Engineer: A single cysteine lies among the hydrophobic side chains of this site on Prefoldin subunit 5-like, an arthropod protein.

The target sequence is: MASKNSQQPKKVELNINDMNLYQINAIKQQLDQEIEILEKSIVDLHNAKTKFVGCYETVESFDKLPNDNQIMVPLTPSLYVPGRTVNNNEFLLDIGTGYYIERDRKSTIDYFNRKVQFLNTQMDKIVKSMQEKSAVRQSCLQRQQQLIMAQIAAQQQQQQQSSATGQPKQIPMAKS

The starting minibinder, 76 residues long, is: MSELAEEFIEALKKAQGLSDAEAEEMKKRWKESADEAEKGIIQIFFKKSEGLYIPIELEFPSPEELKEVIEKLKKQ

Backbone model:
């Protein structure tokens, strides 16, 4: 039986091949805006990932601290008091929506690793969408070049025909 | 010293903008460590990173020192 895939792959090609130069520029501008939004989303996801990696590293380093490790604790940005870390294998996690859970060191590390893997998966999806949009944008650039070259060729042919009939129709703005 | 510890947690809640749930968890931890509260040791969960709180002990050798910190927190 005939392949169904050969009947569906032409959506993007048909749109570009049927468009004039104005339509191609509009689509290219829309793609640029969409790509920019996706790039900002990647940055936001990466920043969130960096924070979760920092949490993971903090928990991993906790076993190396002595039980009476002295630190200055900022109760406010302008008020520091002395305190010490407590290695009691208890961490409090904000899982969102105002809920907090108490987890041990291993479970806390697993939690943040799962958050990092989820973010990696989401970033992979966005990268694939950006790649698809960039491919369409590249096709628009190629079609734009074809249309511009066709306009130049038509203008040169028209200019030669006008000169052969004795009508001065040269436009000195033509540039190569 | 017990009443001051609760006053400290309430002042800290207001100064840091903690939720009622966060403040109640700190009060629960303090009450579970009642012997340490009598010695001026207050355990809090300090926000180290987004979504992670670590246990920290604060030691106030006298009620006067704790009162002083409470008053400073209220001025924030």

How do they fit together?

Analyst: Every structure and every effect on binding discussed here is computed, not measured. The binder's second strand forms backbone hydrogen bonds with target R84 and L92, and binder L52 nestles against that cysteine, C55. The binder's first and third helices cover the region around target L75.

Engineer: What does the binder mutation P55→W do?

Analyst: Predicted affinity is about unchanged. The proline, in the second strand, only grazes target V86 and E90. Tryptophan rests against V86 and forms a backbone hydrogen bond with it, but contacts disappear elsewhere, including binder E59's salt bridge to target R84. Gains and losses may cancel, and the starting sequence remains the working design.

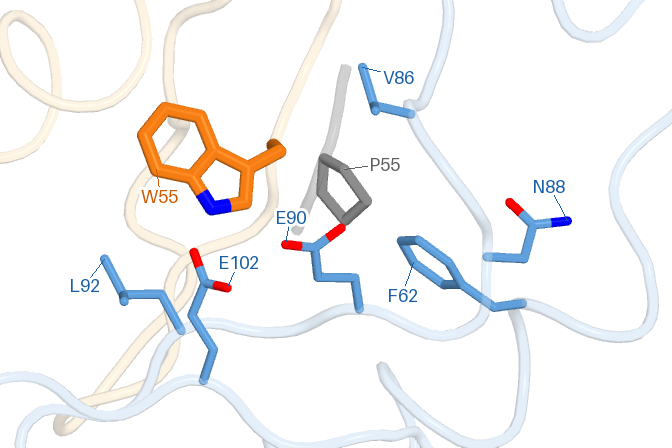
P55→W, with the old side chain gray, the new one orange and target residues, including V86 and E90, blue. Dashes in these pictures mark polar contacts in a single prediction; only those that persist from model to model count as bonds in the text.

Engineer: What about S19→F?

Analyst: This design is neither a better nor a poorer predicted binder. The loop serine hardly reaches target Y100, whereas phenylalanine lies against both Y100 and L92. Other contacts shift, and binder Q16 loses its hydrogen bond to the backbone of target L75, perhaps offsetting the added surface. Serine stays.

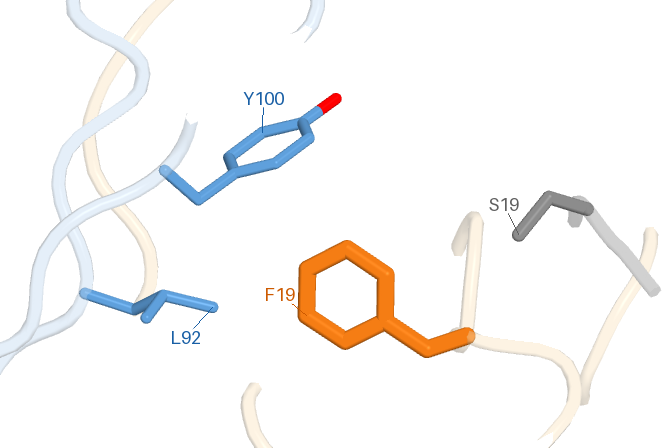
S19→F beside target L92 and Y100, with the old binder superimposed on the new pose.

Engineer: And R29→F?

Analyst: Predicted affinity decreases sharply. From the second helix, arginine forms salt bridges with target E90 and E102. With phenylalanine, the binder cannot be placed reliably, so its contacts are unknown. The likely explanation is that an uncharged ring cannot replace a positive charge beside two carboxylates. The working design keeps R29.

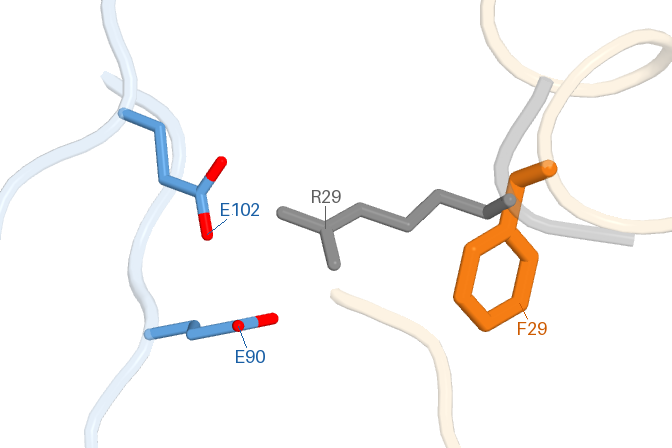
R29→F near target E90 and E102, with the variant superimposed on the earlier design's pose.

Engineer: How does K48→I fare?

Analyst: It gives a better predicted binder. Lysine in the first strand contacts target T58, while isoleucine keeps that contact and also reaches target F62 and F91. A branched, nonpolar side chain plausibly suits these aromatic neighbors better than a charged one. This becomes the working design.

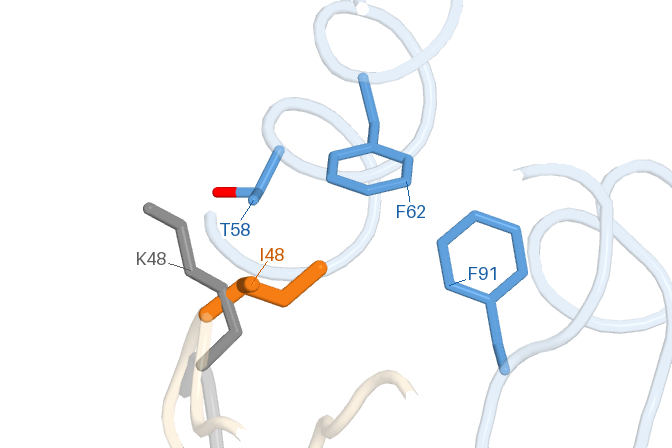
K48→I with target T58, F62 and F91.

Engineer: What happens with E50→P?

Analyst: Predicted affinity holds about level. Glutamate and proline alike only brush target C55 from the loop between the binder's strands. Proline can stiffen a loop, but no benefit shows here, and the mutation is dropped.

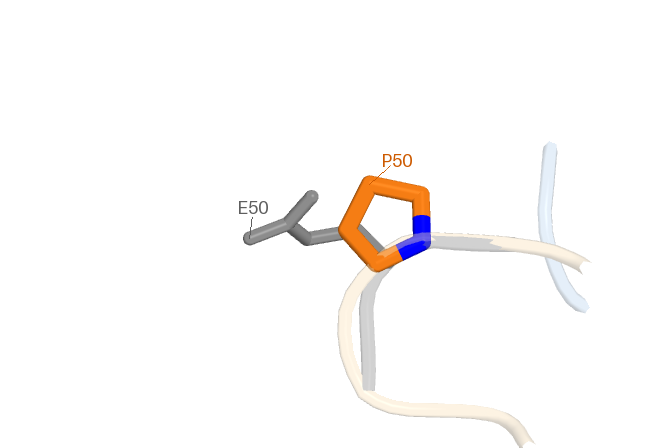
E50→P, with no target residue close enough to be drawn.

Engineer: And E6→D?

Analyst: The design is a comparable predicted binder. Neither residue makes a lasting target contact from this position in the first helix, so shortening the side chain while keeping its charge probably matters little. E6 stays.

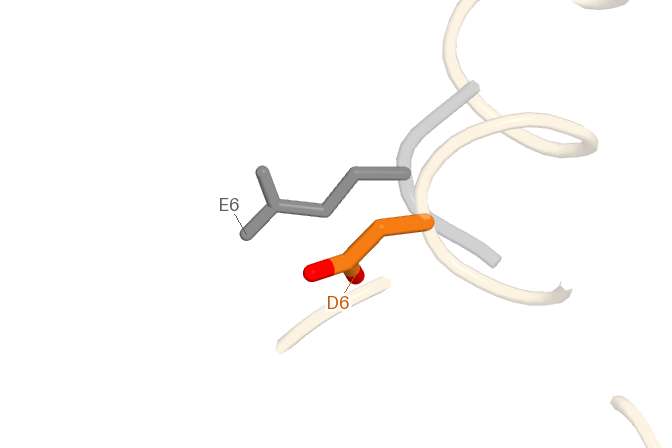
E6→D, with no target residue near enough to show.

Engineer: What does G51→S do?

Analyst: There is no appreciable change in predicted affinity. Serine preserves the loop glycine's backbone hydrogen bond with target D94 and adds some packing against it. A few contacts fade elsewhere, including binder I48's with target F62. A small side chain seems tolerated, but the working design keeps glycine.

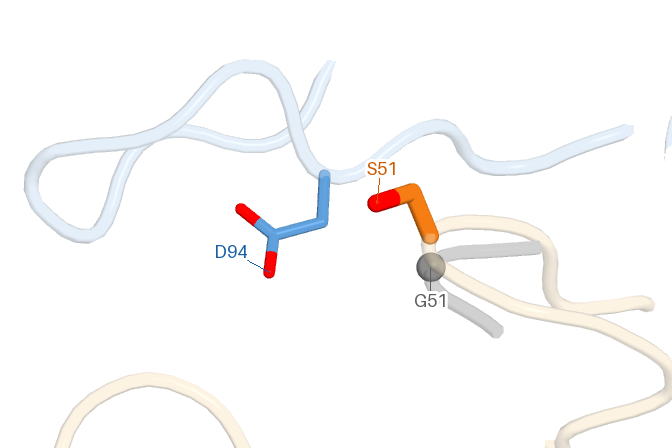
G51→S beside target D94.

Engineer: How about E57→W?

Analyst: Predicted affinity stays much the same. Both residues touch target V86 and pair, backbone to backbone, with target R84. That second-strand hydrogen bond needs no particular side chain, which may explain the tolerance. Binder R29 also loses its salt bridge to target E90 without an evident net cost. The mutation is not kept.

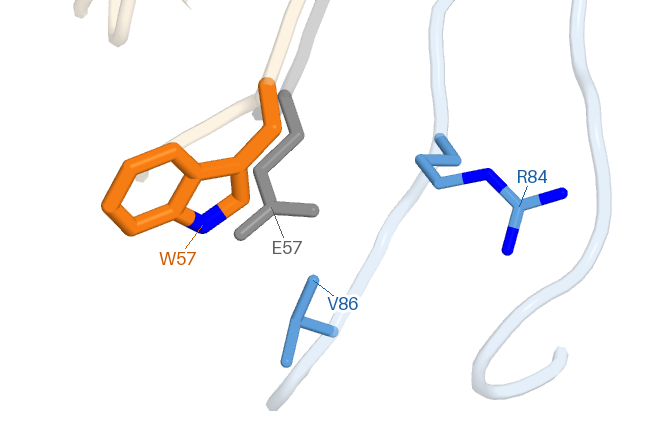
E57→W with target R84 and V86.

Engineer: What comes of F46→M?

Analyst: As a predicted binder, it roughly matches the working design. Phenylalanine in the first strand leans on target P74, while methionine settles against target I71 and V73. This looks like an even exchange of hydrophobic contacts, and F46 remains.

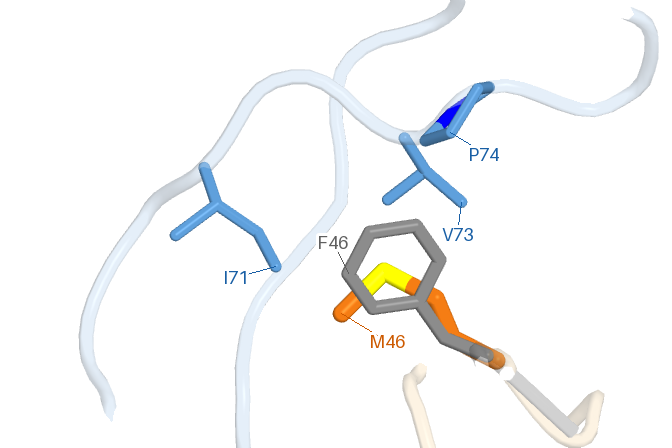
F46→M with target I71, V73 and P74.

Engineer: And L52→I?

Analyst: Predicted affinity hardly moves. In the working design, this second-strand leucine sits against target V59, F91 and F112. Isoleucine keeps those neighbors and adds target C55 and L93, while binder V69 loses touch with target V81. The patch apparently accepts either aliphatic shape. Leucine stays.

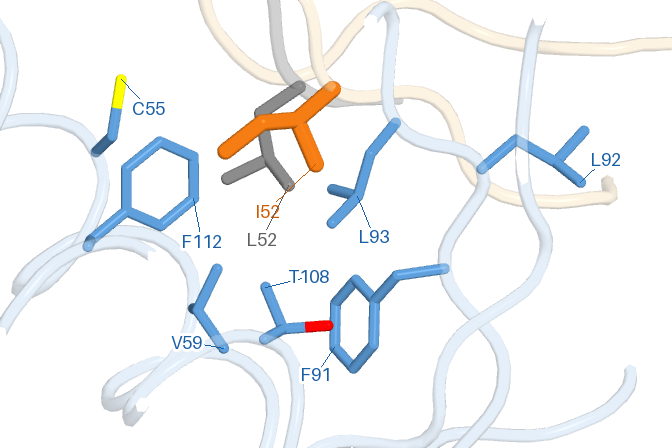
L52→I among target residues including C55, V59, F91, L93 and F112.

Engineer: What does E22→D do?

Analyst: It leaves predicted affinity about where it is. Glutamate in the second helix both hydrogen bonds to target Y100 and lies against it. The shorter aspartate keeps the bond, loses the packing and puts its negative charge near target D94. That might be expected to hurt, and the contacts do not explain why it doesn't. E22 is retained.

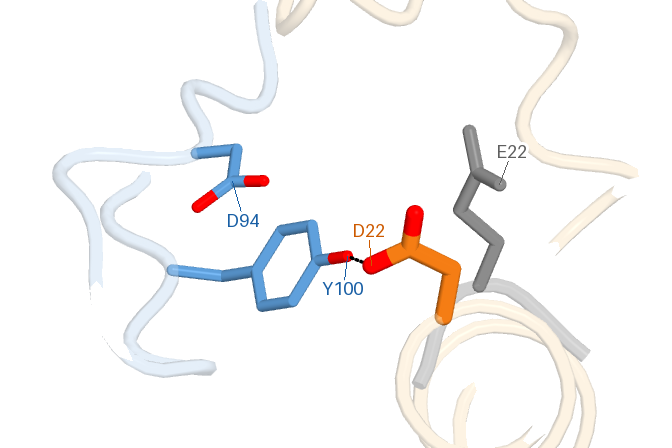
E22→D with target D94 and Y100.

Engineer: How does A21→L fare?

Analyst: The result is a similar predicted binder. Alanine in the second helix scarcely meets target G98, and the longer leucine makes fuller contact. Glycine offers little surface to bury, which may be why nothing is gained. The mutation is set aside.

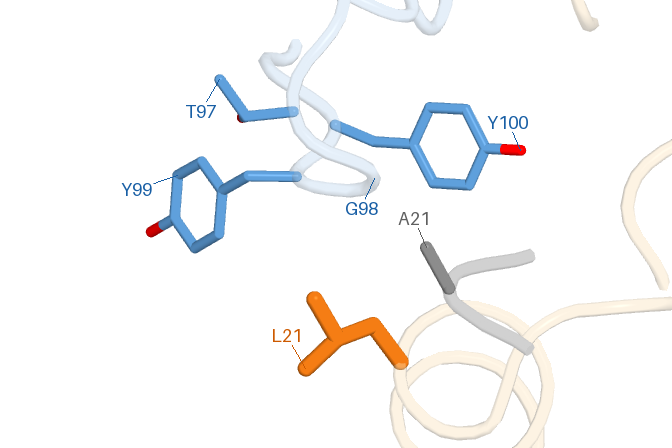
A21→L beside target T97, G98, Y99 and Y100.

Engineer: What about I44→L?

Analyst: Predicted affinity is essentially unchanged. Isoleucine in the first strand skims target V73 and L75, and leucine makes no consistent contact. Elsewhere, binder P55 gains a backbone hydrogen bond with target V86 while binder I48 loses contact with target F91. Position 44 seems peripheral, and isoleucine stays.

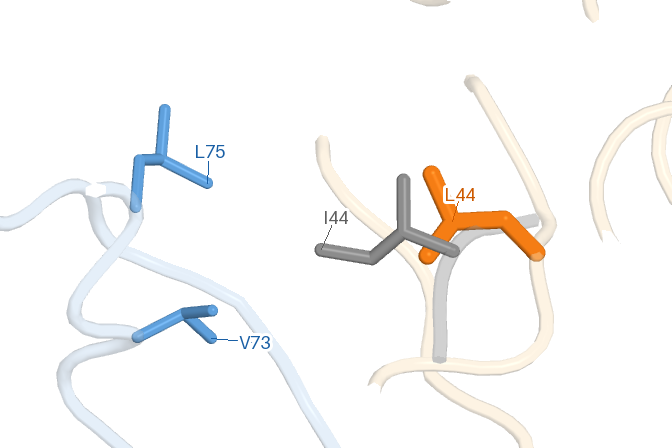
I44→L with target V73 and L75.

Engineer: And F45→W?

Analyst: Predicted affinity increases. Phenylalanine in the first strand rests on target L92, whereas tryptophan spans target F91, L92 and E102. The broader ring probably covers this strand surface more fully. The gain comes even though binder R29 loses its salt bridge to target E102 and binder E32 brings a negative charge near that glutamate. W45 joins I48 in the working design.

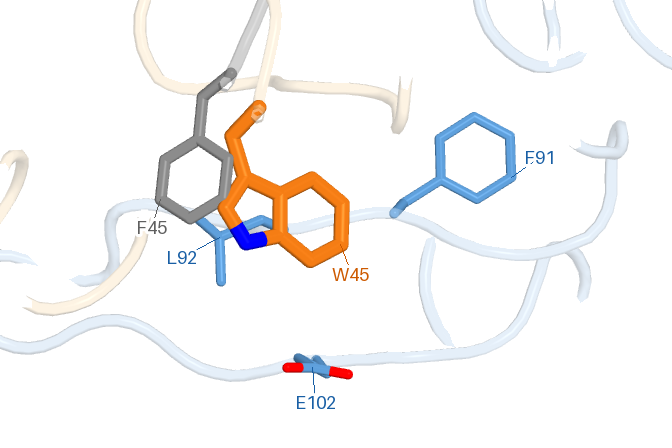
F45→W with target F91, L92 and E102.

Engineer: What happens with E59→Y?

Analyst: This design is about as good a predicted binder as the working one. The second-strand glutamate makes only glancing contact with target P82, while tyrosine forms a backbone hydrogen bond with it. The contacts leave open why the extra bond brings no benefit. E59 stays.

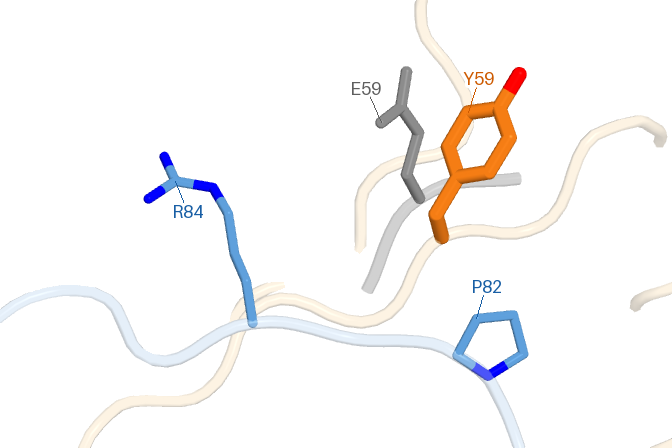
E59→Y with target P82 and R84.

Engineer: Which design comes out best overall?

Analyst: The one carrying K48→I and F45→W. It is a far better predicted binder than the start, with a confidently modelled interface.

Its sequence is: MSELAEEFIEALKKAQGLSDAEAEEMKKRWKESADEAEKGIIQIWFKISEGLYIPIELEFPSPEELKEVIEKLKKQ

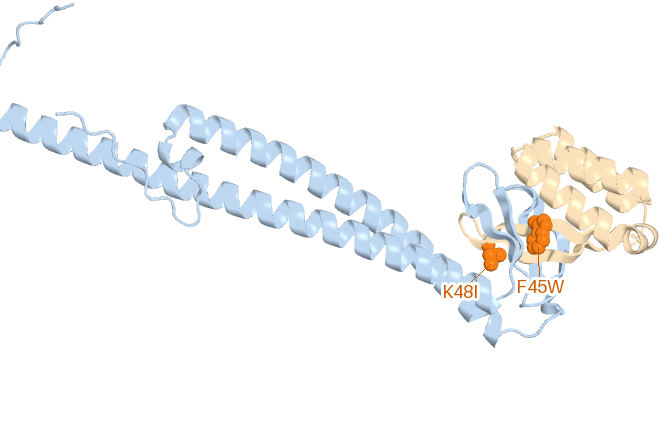
The whole final complex, with the target pale blue, the binder pale orange and the side chains from K48→I and F45→W as orange spheres.

Engineer: So what does this target want from a binder?

Analyst: The predictions favor backbone pairing flanked by hydrophobic side chains. Binder G51, Y53, P55 and E57 hydrogen bond to the backbone of target D94, L92, V86 and R84, respectively. Aliphatic residues at binder 52 and 54 meet the patch around target F91, and a hydrophobic residue at binder 46 lies by target V73. Binder F8, L12 and L73 cover target L75, though no mutation tests them.

The predicted gains come from the binder's first strand: a branched nonpolar residue at 48 and a broad aromatic ring at 45. In the final model I48 keeps only its contact with target T58, so its reach to the aromatic rings is a tentative explanation.

The predictions also favor keeping arginine at binder 29, near target E90 and E102. Either salt bridge can lapse individually, but phenylalanine there is the substitution to avoid. Nor do they reward bulk for its own sake, since larger residues at binder 19, 21, 55 and 59 add local contacts without increasing predicted affinity.